# Side-chain swaps in a nanobody against a DUF2249 protein

The target is a DUF2249 domain-containing protein from Nitrobacteraceae, possibly just one domain of it. Every structure and binding outcome here is computed, and nothing is measured.

Target sequence: MHGNAGLQKIIDVRQIARPMRHALIFDTFEQIGHEGSFDIVSDHNPRPLHYLFDVKYPGAFTWDYVESGPDVWRVRIGRAAVQSQAANPVTQAGHAGPLA

Starting nanobody (VHH): QVQLVESGGGLVQAGGSLRLSCVVSGSVFNTNYMGWYRQAPGKQRELVAAITGNGRTIYVDSVKGRFTISKDNAKKTVYLQMNSLKPEDTADYFCNLNSFGPEYGNVWGQGTQVTVSS

Residues are numbered sequentially along each chain, not by an antibody scheme.

In the starting model, Y33 of CDR1 lies against target I16, M20 and L24, while N32 touches L24 and hydrogen-bonds to the target backbone at I10. Framework Y37 and L47 meet target A17, and binder L47, A50 and I58 gather around target M20. In CDR2, T52 and N54 hydrogen-bond to target D27, and R56 rests on target A23 and D27. In CDR3, F100 runs along target L7 to I10, and N106 hydrogen-bonds to the target backbone at Q15.

Each variant is one swap in the binder, made on and compared with the reference, the best design so far.

## 1. N32Y

The way I see it, N32Y is a loss for predicted binding. The asparagine's hydrogen bond to target I10 and its contact with L24 give way to a ring against target T28. The pose shifts, and binder N106 loses its bond to target Q15. The starting design remains the reference.

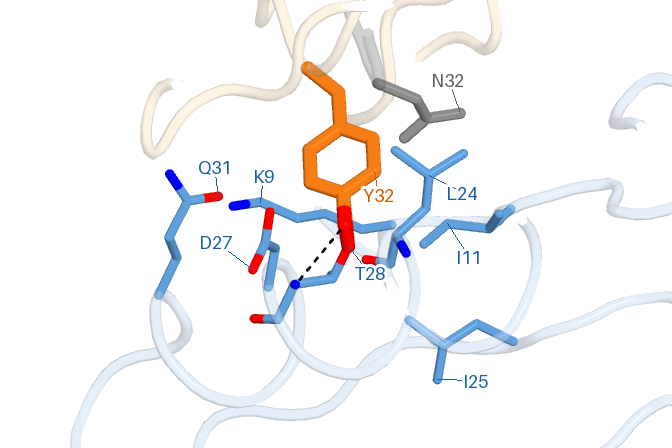
N32Y near target L24, D27 and T28, with the old side chain gray, the new one orange and target residues blue. Here and below, any dashes link polar atoms that lie close in one sampled model; some don't hold up in repeat predictions, and the text doesn't count them.

## 2. F100Y

The model says F100Y strengthens the interface with the target. Both rings lie along target L7, Q8, K9 and I10, so the contacts do not explain the gain. The added hydroxyl may suit this partly polar stretch. This variant becomes the reference.

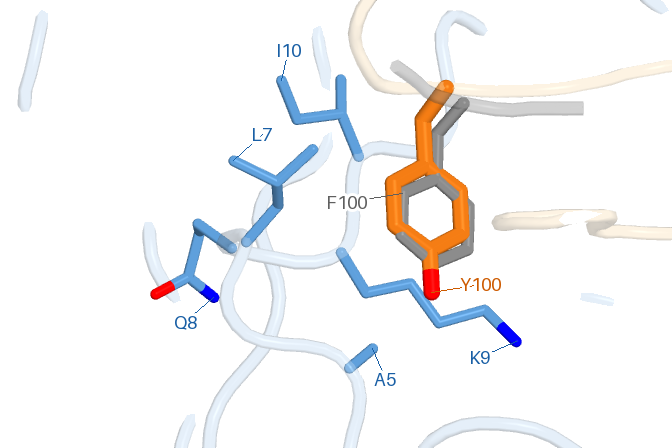
F100Y beside target L7, Q8, K9 and I10.

## 3. Y100E

Once Y100E is in the sequence, affinity is expected to be much lower. Glutamate forms a salt bridge with target K9 but gives up L7, Q8 and I10. Binder R56 also gains a salt bridge, to target D27. Charge pairing apparently cannot replace the ring's broad contact.

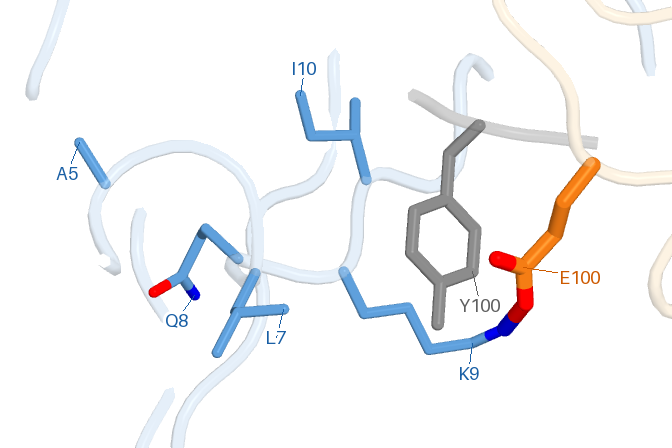
Y100E beside target L7, Q8, K9 and I10.

## 4. G105L

I read G105L as a large loss for predicted binding. This CDR3 glycine only grazes target Q15, and leucine finds no consistent partner. Despite new contacts elsewhere, binder N32 loses its bond to target I10, and binder Y100 leaves target Q8 and I10. Glycine may permit a loop shape that leucine cannot adopt.

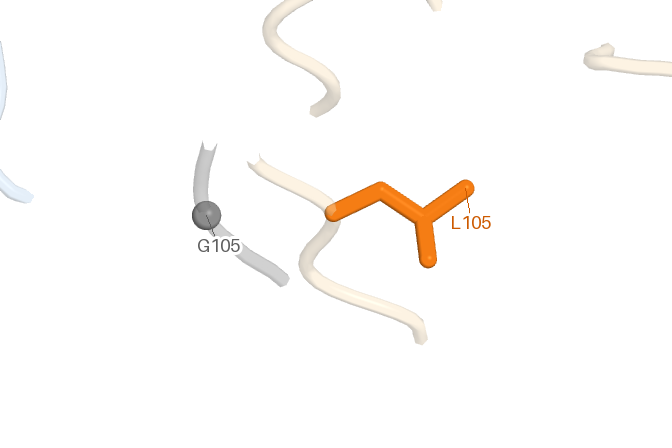
G105L, with the old binder laid onto the new pose and no target residue near enough to draw.

## 5. N98H

The model says N98H greatly weakens the interface. In CDR3, asparagine just brushes target Q15 and I16, whereas histidine settles against I16. The pose shifts, pulling binder N32 and Y100 off target I10. The larger side chain seems to gain its contact at their expense.

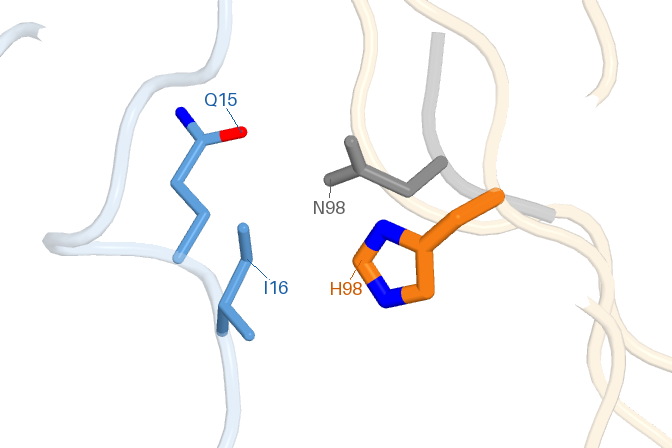
N98H beside target Q15 and I16.

## 6. Y33S

With Y33S in the sequence, predicted affinity is far lower. Tyrosine covers target I16, M20 and L24, and with serine the model cannot place the binder reliably. A small polar side chain probably leaves this hydrophobic patch uncovered.

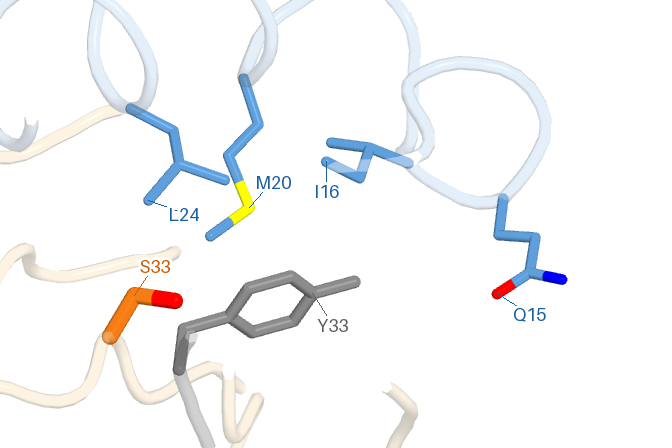
Y33S near target I16, M20 and L24.

## 7. Y33W

As I see it, Y33W is a large predicted loss for binding. No dependable pose emerges, so there are no new contacts to compare. Tryptophan is aromatic too, but may be too bulky for the place tyrosine occupies among target I16, M20 and L24.

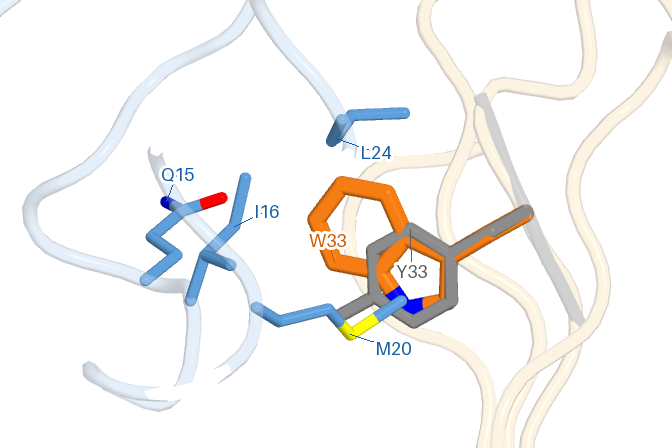
Y33W near target I16, M20 and L24, with the variant laid onto the earlier design's pose.

## 8. N32Y

The model says N32Y, now on the reference carrying Y100, sharply weakens the interface. Asparagine supplies the backbone hydrogen bond to target I10, and with tyrosine the binding mode is uncertain. Losses on both backgrounds suggest that a compact polar side chain fits better here.

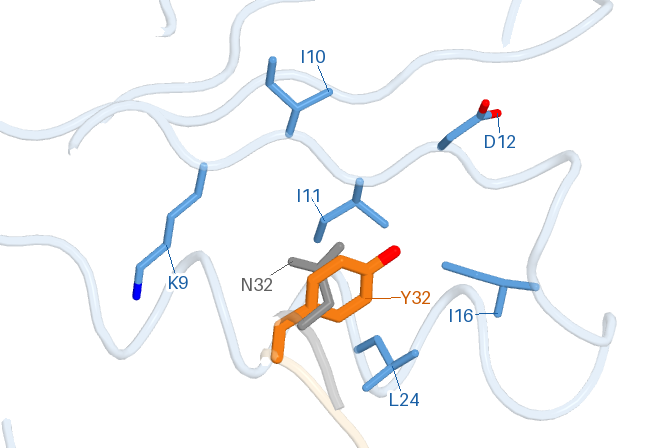
N32Y near target I10, I11, D12 and L24.

## 9. N98T

Once N98T is in place, affinity is predicted to be much lower. The model finds no trustworthy pose, and asparagine's faint contacts with target Q15 and I16 do not explain so large a drop. Since histidine also loses, binder N98 may help shape CDR3.

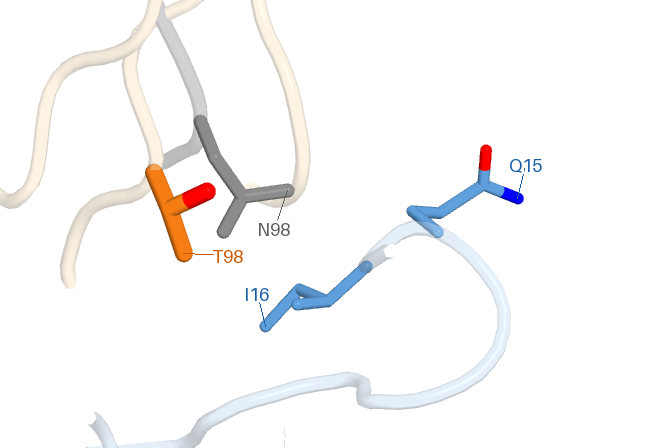
N98T beside target Q15 and I16.

## 10. R56L

The way I see it, R56L is a gain for predicted binding. In the reference, this CDR2 arginine touches only target D27, while leucine meets both A23 and D27, a helical turn apart. A nonpolar side chain plausibly suits alanine's methyl group. The new reference carries F100Y and R56L.

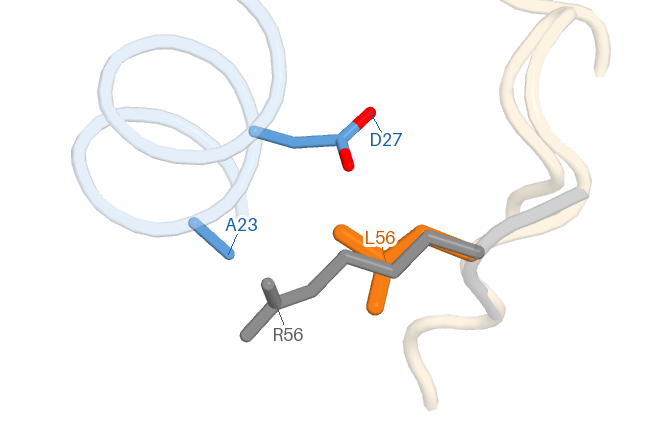
R56L beside target A23 and D27.

## 11. Y100L

The model says Y100L greatly weakens the interface. Tyrosine now spans target Q8, K9 and I10, and leucine keeps only K9. Binder Y104 also loses its contact with target I10. Hydrophobicity alone seems insufficient without the reach and flat face of a ring.

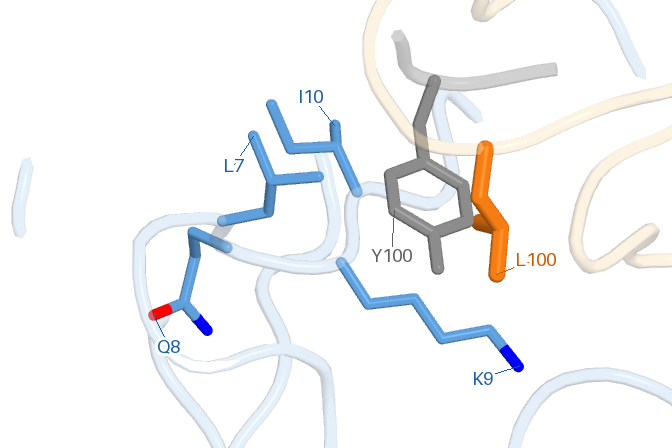
Y100L beside target Q8, K9 and I10.

## 12. Y100D

With Y100D in the sequence, expected affinity is far lower. The binder no longer has a well-defined placement. Aspartate could in principle pair with target K9, but is probably too short and polar to cover Q8 through I10 as tyrosine does.

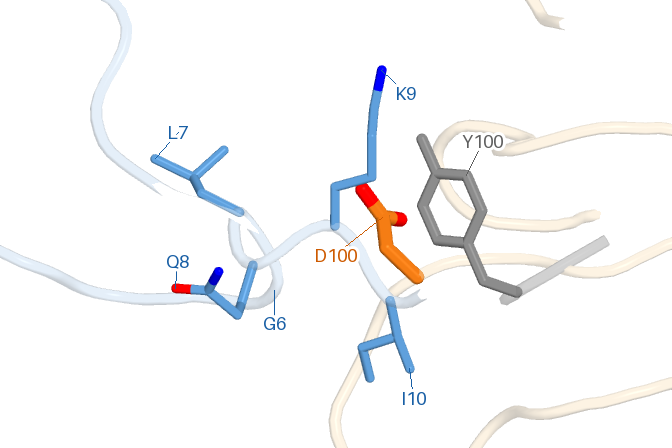
Y100D near target L7, Q8, K9 and I10.

## 13. N106H

I take N106H as a loss for modelled binding. Histidine keeps this CDR3 position's hydrogen bond to the target Q15 backbone and adds close contact with that residue. However, binder Y33 loses target I16, which may cost more than the new contact returns.

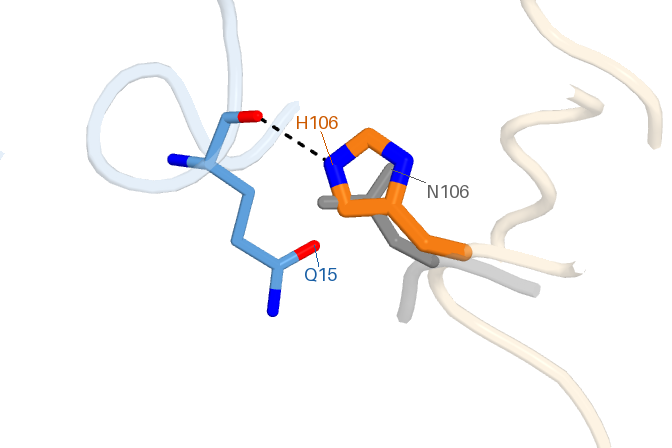
N106H beside target Q15.

## 14. Y104L

The model says Y104L leaves the interface about as strong as before. This CDR3 tyrosine contacts target I10 and D12 and hydrogen-bonds to D12, whereas leucine only skims I10. Either those contacts contribute little, or a new one between binder N32 and target L24 compensates. The reference keeps Y104.

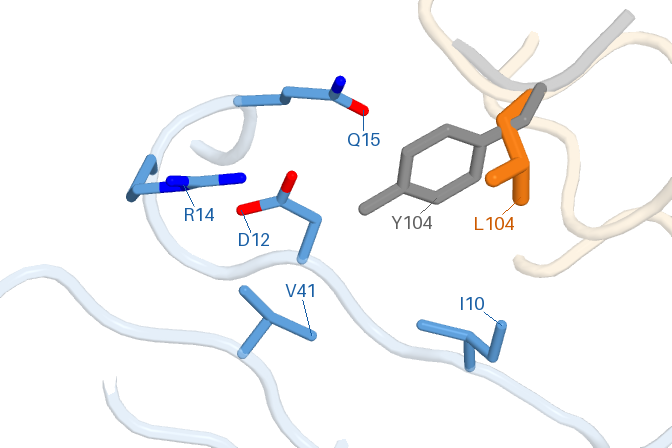
Y104L near target I10, D12, R14 and Q15.

## 15. L56V

Once L56V is in the sequence, predicted affinity is lower. Valine keeps target D27 but loses A23, although binder N32 picks up target L24. Valine is a carbon shorter than leucine, which supports the idea that reaching target A23 matters.

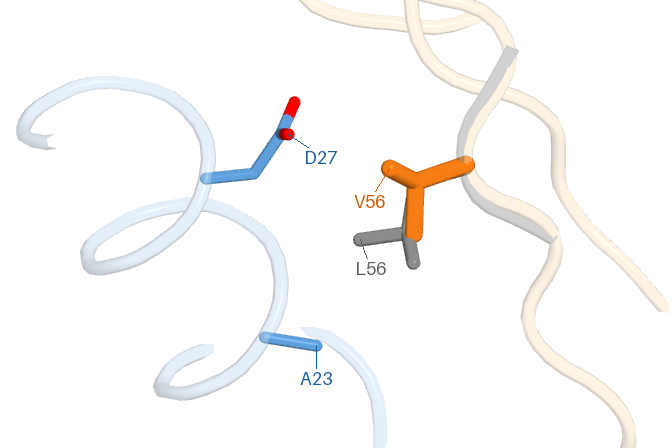
L56V beside target A23 and D27.

## 16. Y33F

To my eye, Y33F is a large loss for computed binding. Removing only the hydroxyl leaves the model without a reliable pose. Tyrosine's contacts with target I16, M20 and L24 do not explain this, since they include no hydrogen bond. The hydroxyl may help position the ring.

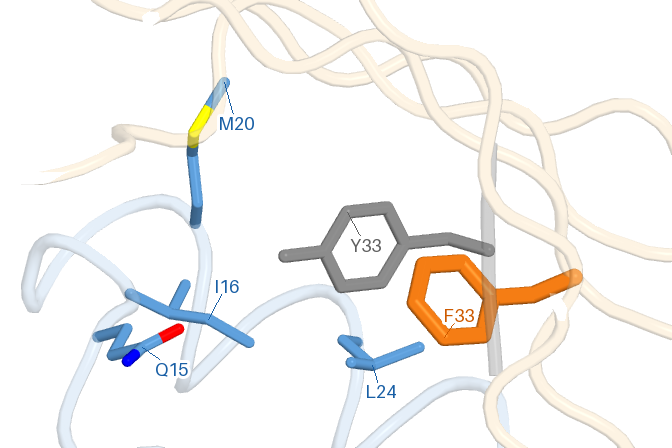
Y33F near target I16, M20 and L24.

## 17. Y33K

The model says Y33K severely weakens the interface. It settles on no convincing arrangement of the two chains. A flexible, charged side chain is probably a poor substitute for tyrosine against nonpolar target I16, M20 and L24.

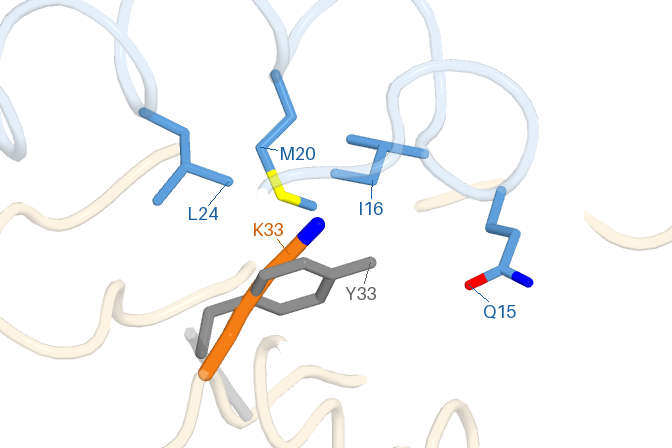
Y33K near target I16, M20 and L24, with the variant laid onto the earlier design's pose.

## 18. Y100T

With Y100T in place, affinity is expected to be lower. Threonine keeps target K9 but loses the ring's packing against Q8 and I10. It adds a hydrogen bond to the target I10 backbone, which may be why the drop is smaller than with glutamate, leucine or aspartate.

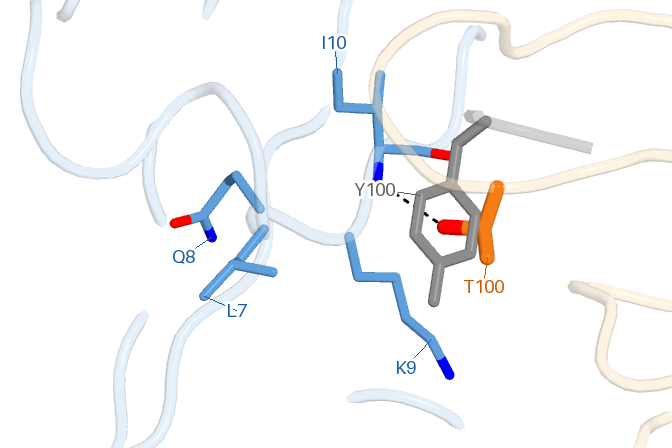
Y100T beside target Q8, K9 and I10.

## 19. G101Y

The way I see it, G101Y is a large loss for predicted binding. Tyrosine turns this CDR3 glycine's glancing contact with target L7 into a firm one, and binder P102 gains target I10. Meanwhile, binder Y100 loses target Q8 and binder Y104 loses target I10. The loop may need glycine's flexibility to seat itself. The reference stands.

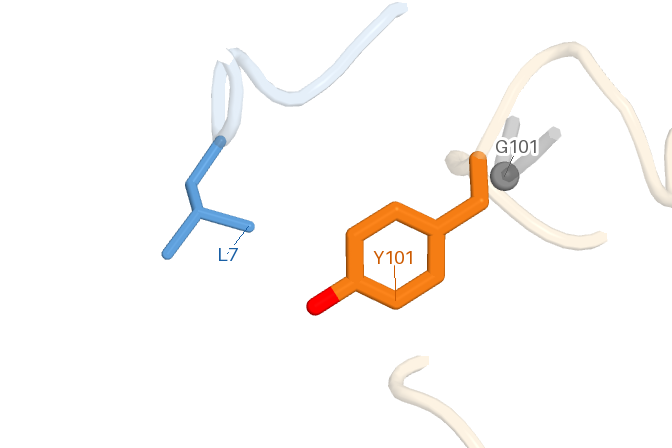
G101Y beside target L7.

## The final design

The best design carries F100Y and R56L, each an improvement in its own step. Its predicted binding is far better than that of the start, though the model is only moderately confident in the interface.

Final sequence: QVQLVESGGGLVQAGGSLRLSCVVSGSVFNTNYMGWYRQAPGKQRELVAAITGNGLTIYVDSVKGRFTISKDNAKKTVYLQMNSLKPEDTADYFCNLNSYGPEYGNVWGQGTQVTVSS

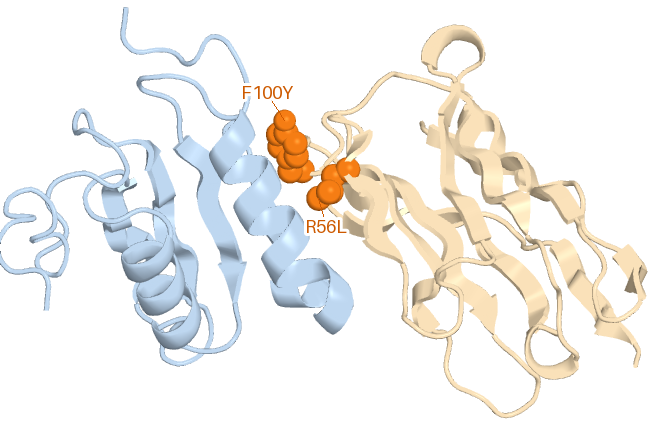
The whole final complex, with the target pale blue, the binder pale orange and the changed side chains, Y100 and L56, as orange spheres.

## What this target wants from a binder

The predictions favor covering the target's hydrophobic patch of I16, M20 and L24 with binder Y33, supported by L47, A50 and I58. Tyrosine specifically is preferred, as even phenylalanine loses heavily.

Along target Q8 to I10, they favor an aromatic ring at binder position 100, with tyrosine ahead of phenylalanine. At binder position 56, they favor leucine, a nonpolar side chain long enough to reach target A23. Compact polar residues complete the interface: binder N32 and N106 bond to the target backbone at I10 and Q15, and binder T52, which is untested, bonds to target D27. Binder position 104 tolerates leucine.

The predictions argue against acidic or aliphatic replacements for binder Y100, added bulk at N32, G101, G105 or N106, and histidine or threonine at N98. A residue with almost no target contact can still be costly to change, and a new contact is worth little if it displaces those already carrying the interface.